# Fitting a helical minibinder to an EthD domain

This site on a bacterial EthD domain-containing protein mixes nonpolar side chains with charged loops and exposed backbone. A binder has to cover the greasy surface while giving partners to any polar groups it takes out of water. All structures and binding outcomes here come from computation, and none is measured.

Target sequence: MYRLLVMYHQPADTAAFDKHYYNVHLPLAAKIPNTRTLSVSKTGLDKLTNNDNYYLIAQMEWDSKDAMTKALQTPEGIASHDDFVAFAGDRVTMIGYEVSAVEPGSGA

Starting binder, 85 residues: SFVILNEAEQEEARAEMAVLARKMARVSAKLKKVNGKLFHRFINGDDGDEEEQERLEERLARLEGEFAVLDARYRELERILEQNQ

Here is the predicted structure of the unmutated complex.
């Protein structure tokens, strides 16, 4: 499984960010084909160990990196990416990686 | 710390903040372009032009550093002005 993690930095105008993100961007992202999961952080990120200035974290997952790249090359993927760049392309950290599951509480 | 500014100094701080805001807007536009190029190369499975990838990553790092310096100064002046009203 391949994951794309999108971490938005603190915006100057949170009301404007939220309005565009939830009314325009997120509906576009939800149309991207073959996405296994799409999740968005709720308001109020907890700062447990450092003072990073992130505002909202989104996560998308596909069956593979190839599945992701194909999905993002569709008309829906292009529309979502074009909006993303115009909306927040200057204040974002974006990371892609393979996911390896680790079973919690494995008995020793 | 608390910094006391007279009226002339407060006007100078506001003028500097306006200049910083314009510079930050220019850097933001460049950041959008570089990030867009990096993402497009990633999605299309870049053909291994590692030289161009390195140039874009170096440019991104310089722009992020430039933005951080401008932003830090802007926030410093903002705090000072808020302390003086």
């Amino acid at each position: 499984m391949y994951r794309l993690l999108v971490m938005y930095h603190q915006p100057a105008d949170t009301a404007a960010f939220d309005k565009h993100y939830y009314n325009v961007h997120l509906p576009l992202a939800a149309k991207i084909p073959n996405t296994r999961t799409l999740s968005v952080s709720k308001t109020g990120l907890d700062k447990l160990t450092n003072n990073d200035n992130y505002y909202l974290i989104a996560q998308m997952e596909w069956d593979s990196k190839d599945a992701m790249t194909k999905a993002l090359q569709t008309p829906e993927g292009i529309a979502s990416h074009d909006d993303f760049v115009a909306f927040a392309g200057d204040r974002v950290t974006m990371i892609g990686y393979e996911v390896s599951a680790v079973e919690p509480g494995s008995g020793a | 710390s608390f910094v006391i500014l007279n009226e002339a100094e407060q006007e100078e701080a506001r003028a500097e903040m306006a200049v910083l805001a314009r510079k930050m807007a220019r850097v933001s536009a460049k950041l959008k372009k570089v990030n867009g190029k990096l993402f497009h190369r990633f999605i299309n499975g870049d053909d291994g032009d590692e030289e161009e990838q390195e140039r874009l990553e170096e440019r991104l790092a310089r722009l992020e550093g430039e933005f951080a310096v401008l932003d830090a100064r802007y926030r410093e002046l903002e705090r000072i002005l808020e302390q003086n009203q």

Each mutant is built on and compared with the template, meaning the best design so far. Residues belong to the binder unless marked as the target's.

## Helix 1 and the target surface around D90

Is K32Y with R75N favourable or unfavourable for binding?

Result: Predicted to be unfavourable. K32 hydrogen-bonds to the backbone of target A86 and lies against target G89 and D90, while R75 has no steady partner. The mutant cannot be placed reliably. Losing lysine's flexible donor may matter, but neither substitution is tested alone.

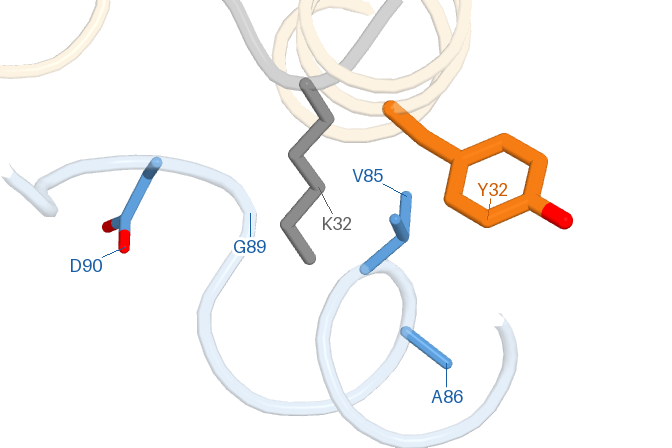
K32Y beside target V85, A86, G89 and D90, with the old side chain gray, the new one orange and target residues blue. The close-ups each come from a single predicted structure, whose polar contacts are dashed; a bond that most other predictions lack is treated as absent in the text.

Is L31Y with R75M a gain or a loss for binding?

Result: A predicted loss. L31 rests against target D90, where a larger tyrosine might fit poorly. With no trustworthy model of the mutant complex, that remains a guess.

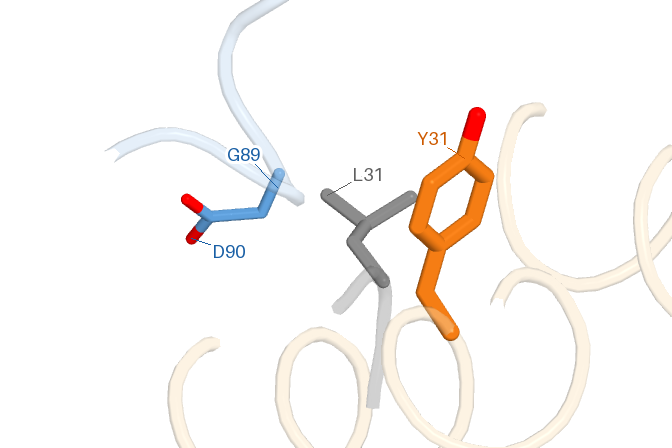
L31Y beside target G89 and D90.

What is the consequence of S28D, F39R and R75E for target engagement?

Result: Weaker engagement is expected. S28 hydrogen-bonds to target D90, and F39 sits against target L72, H81 and M94. The mutant's placement is uncertain, but an acid facing an acid and a charge on a largely nonpolar patch are both plausible costs.

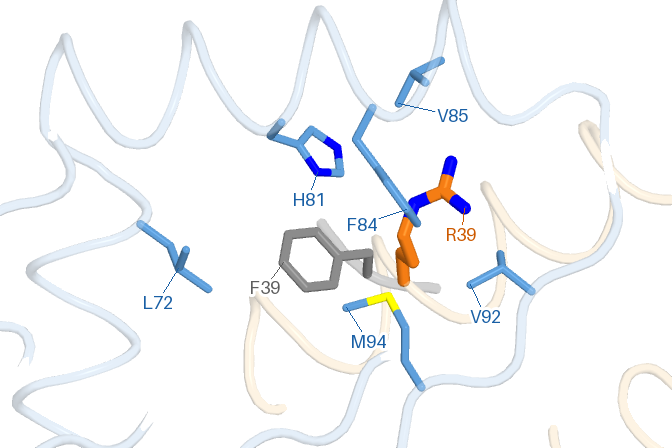
F39R among target L72, H81, F84, V85, V92 and M94.

How would S28Q with G36S change engagement?

Result: It is predicted to weaken engagement. Glutamine may be too long to reproduce serine's hydrogen bond to target D90, while G36 only grazes target H81 and V85. No dependable arrangement emerges, and the starting design remains the template.

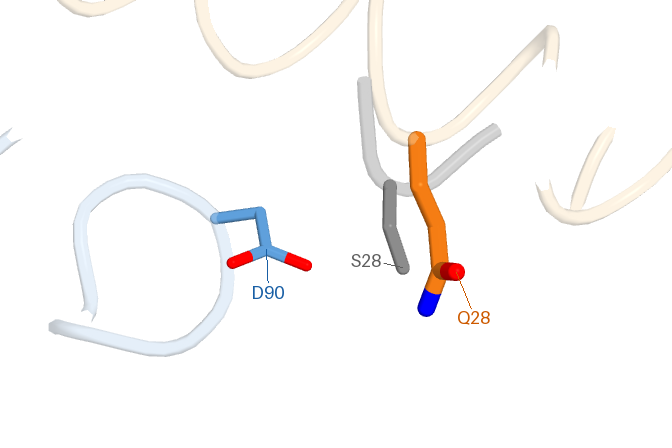
S28Q beside target D90.

Is the mutant with G36S and F39Y a stronger binder?

Result: Yes, it is predicted to be stronger, and it becomes the template. Y39 keeps the ring against target H81 and M94, though not L72 in this model, and S36 has no steady contact. These contacts do not explain the gain.

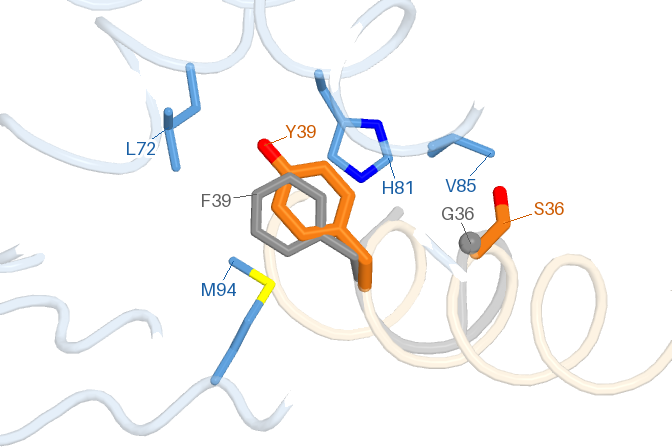
F39Y and G36S beside target L72, H81, V85 and M94.

## Helix 2 and the loop between the helices

Is R75I with E78F favourable or unfavourable?

Result: Computed to be favourable, so both are carried forward. R75 only brushes target A12 and E78 has no lasting partner, whereas I75 settles against target A12 and F78 covers target A12 and D13. Nonpolar side chains seem to suit the alanine's methyl group. Elsewhere, K32 gains contact with target V85, F67 meets target D90, and D71 forms a salt bridge with target R91.

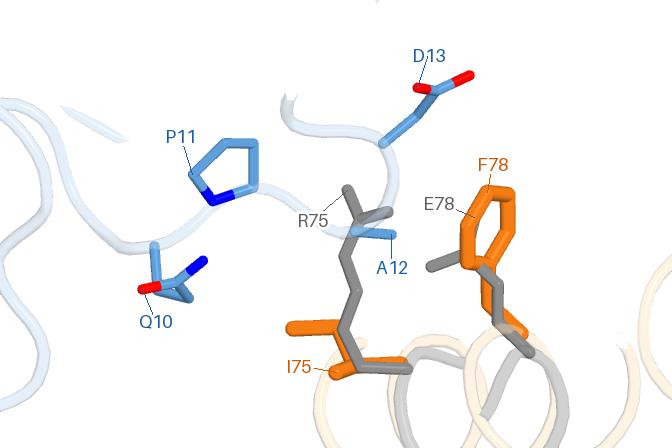
R75I and E78F near target Q10, P11, A12 and D13, with the old binder laid onto the new pose.

Do K32Q, D71G and R79G add up to a gain or a loss?

Result: A large predicted loss. The mutant gives up the lysine that bonds to the backbone of target A86 and the acid paired with target R91, while R79 has little contact with target Q10 to lose. Glycines may also loosen helix 2. The complex is too uncertain to separate these causes.

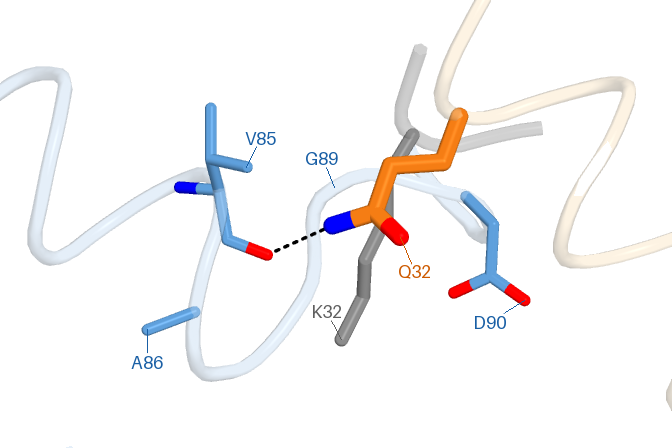
K32Q beside target V85, A86, G89 and D90.

What follows for engagement from E7K, G45Q and V69P?

Result: Stronger engagement is predicted, and all three join the template. Where G45 makes no steady contact, Q45 reaches from the loop to hydrogen-bond with target D66 and T69 and lean on the latter. This is the likeliest source of the gain, since positions 7 and 69 stay off the target. Proline usually strains a helix, so P69 may simply be a passenger.

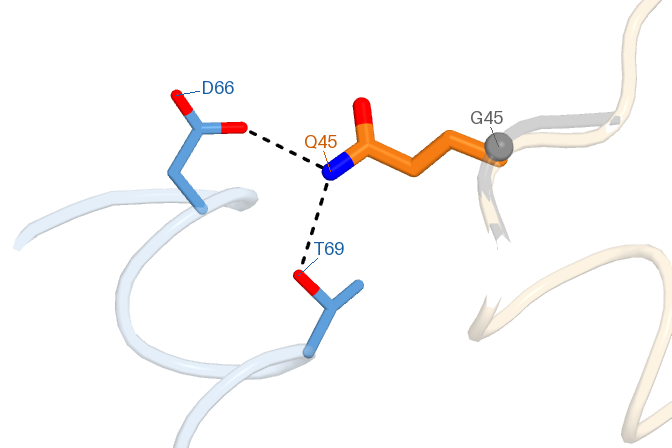
G45Q beside target D66 and T69.

## The aromatic contacts and the periphery

How would Y39L, F42S and F67E alter engagement?

Result: They weaken it greatly in the prediction. In the template, Y39 lies on target L72, H81 and M94, F42 on target Y2, K65 and M68, and F67 on target D90 and R91. The mutant finds no convincing placement. Removing the rings probably sacrifices buried surface, and E67 may repel target D90.

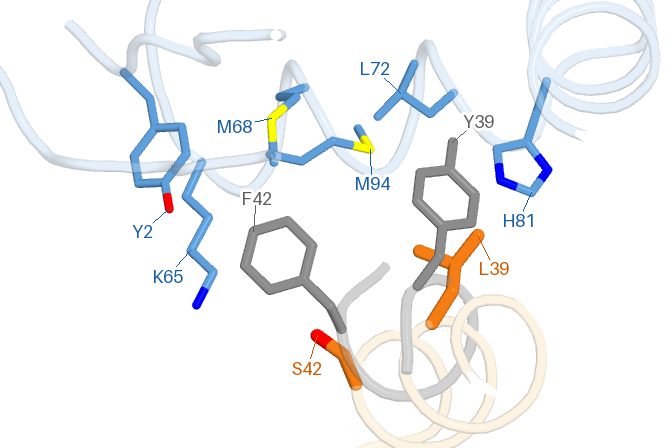
F42S and Y39L near target Y2, K65, M68, L72, H81 and M94, with the mutant laid onto the template's pose.

Does E52K with A68S make a stronger binder?

Result: No, it is expected to bind about as well, and the template stands. Neither position holds on to the target before or after, which may explain why even a charge reversal is tolerated.

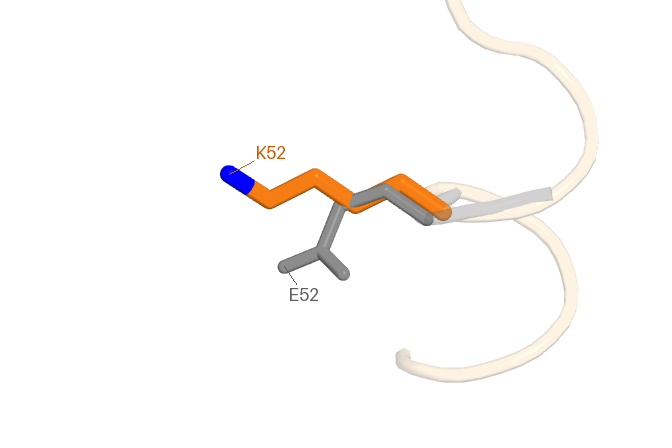
E52K, with no target residue close enough to draw.

Is F2V with E54A favourable or unfavourable?

Result: Neither; it looks neutral in the model and is not kept. At both positions, old and new side chains alike lack steady target contacts.

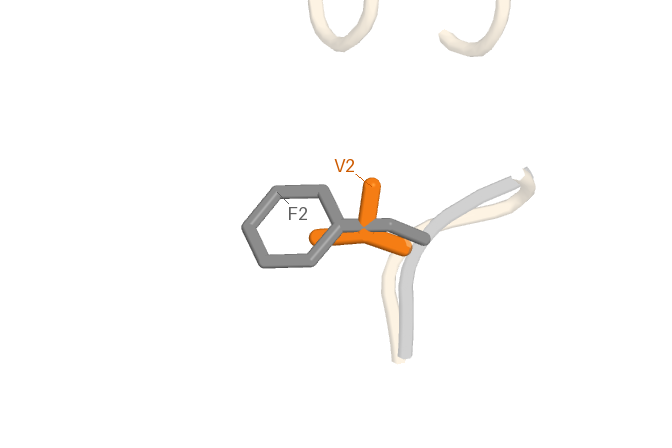
F2V, with no target residue near enough to show.

## The polar contacts and the target's loops

Is S28H with N44I a gain or a loss?

Result: A large computed loss. H28 preserves the hydrogen bond to target D90, but I44 cannot make the one that N44 forms with target Q73. K32 also loses its bond to the backbone of target A86 and its contact with target G89 and D90, perhaps because the bulkier histidine shifts the helix.

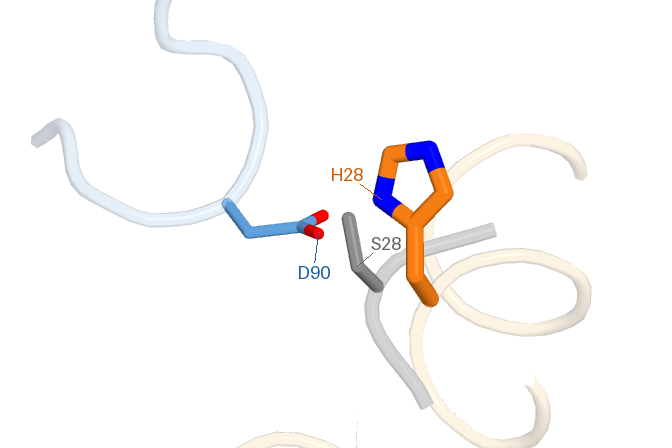
S28H beside target D90.

What do N44S and F78K mean for engagement?

Result: Weaker engagement is predicted. The shorter S44 hardly reaches target Q73, and that hydrogen bond disappears. K78 still lies against target A12 and D13, though a flexible, charged chain may cover them less well than a ring. Either substitution could be responsible.

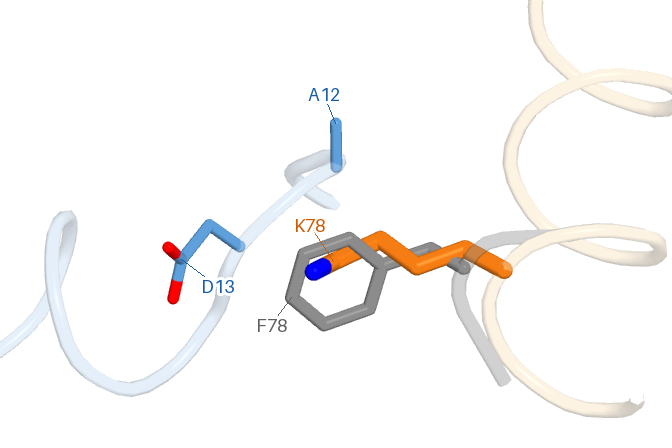
F78K beside target A12 and D13.

How would M24E, K32L and D71Q change engagement?

Result: They are modelled to weaken it. L32 stays against target G89 and D90 but leaves target V85 and has no side-chain donor for the backbone of target A86. Neutral Q71 loses the salt bridge to target R91, and E24, like M24, only skims that arginine. Contacts from L31 to target D90 and from F67 to target R91 also vanish. The missing polar pairings are a likely cause.

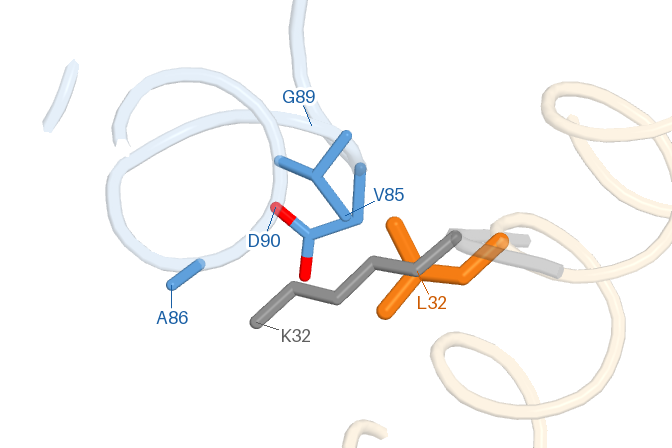
K32L beside target V85, A86, G89 and D90.

Is the mutant with S28H, L31Y and F67V a stronger binder?

Result: No, it is predicted to be far weaker. H28 and Y31 both touch target G89 and D90, but the hydrogen bond from position 28 is gone. V67 loses target R91 and scarcely reaches target D90. K32 again lets go of target A86, G89 and D90. Both S28H mutants show this, which suggests crowding by histidine without proving it.

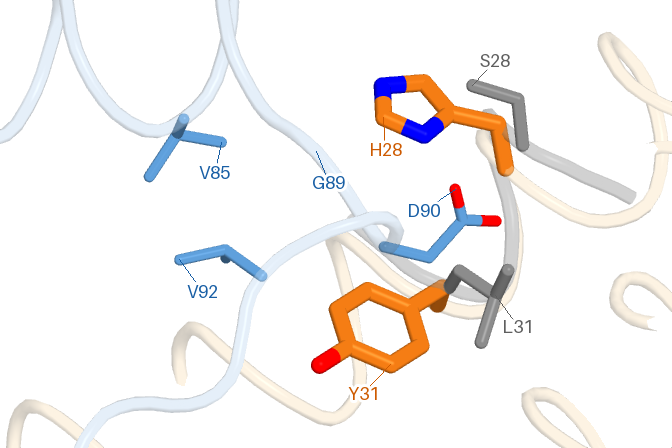
S28H and L31Y beside target V85, G89, D90 and V92.

Are Q45E, I75R and F78K together favourable or unfavourable?

Result: Predicted to be unfavourable. E45 loses glutamine's hydrogen bonds and brings a negative charge near target D66. R75 and K78 trade the earlier packing for hydrogen bonds to the backbone of target Q10 and A12, respectively, and R75 rests on target Q10 close to the positive target R91. F67 also leaves target D90, and Y74 leaves target A12. Repulsion and lost packing appear to outweigh the new bonds.

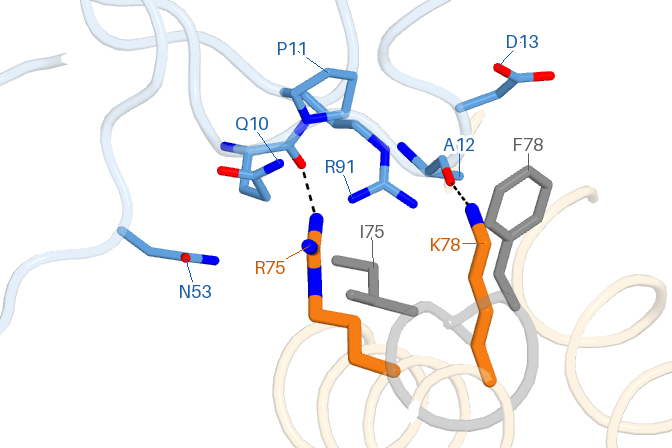
I75R and F78K near target Q10, P11, A12, D13 and R91.

## The whole interface

The best design carries E7K, G36S, F39Y, G45Q, V69P, R75I and E78F. It is predicted to bind far better than the starting design, and its interface is modelled with confidence.

Final sequence: SFVILNKAEQEEARAEMAVLARKMARVSAKLKKVNSKLYHRFINQDDGDEEEQERLEERLARLEGEFAPLDARYIELFRILEQNQ

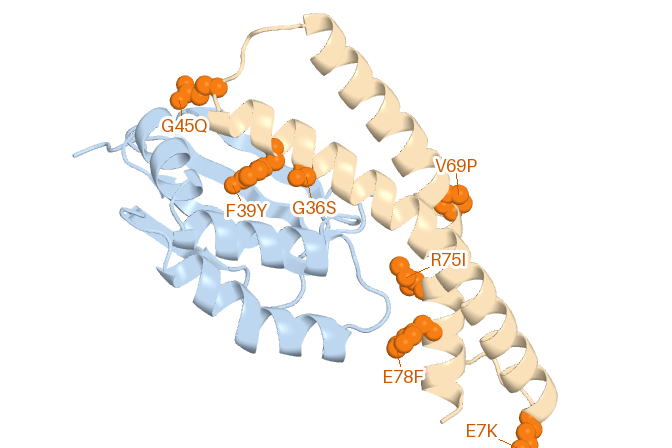
The final complex, with the target pale blue, the binder pale orange and side chains that differ from the start as orange spheres.

What does this target want from a binder? Along helix 1, the predictions favour a small hydrogen-bonding residue at 28 and leucine at 31 against target D90, with K32 and N35 bonding to the backbone of target A86 and G89. Aromatic rings at 39 and 42, helped by I43, cover the patch around target M68, L72, H81 and M94. Neutral amides at 44 and 45 suit target Q73, D66 and T69.

Along helix 2, they favour a ring at 67, an acid at 71 facing target R91, and the largely nonpolar Y74, I75 and F78 around target A12.

The models disfavour mutants that add bulk at 28 or 31, replace K32, strip away the aromatic contacts, or place like charges near target D66, D90 or R91. Because the substitutions come in groups, each preference at a single position remains an inference.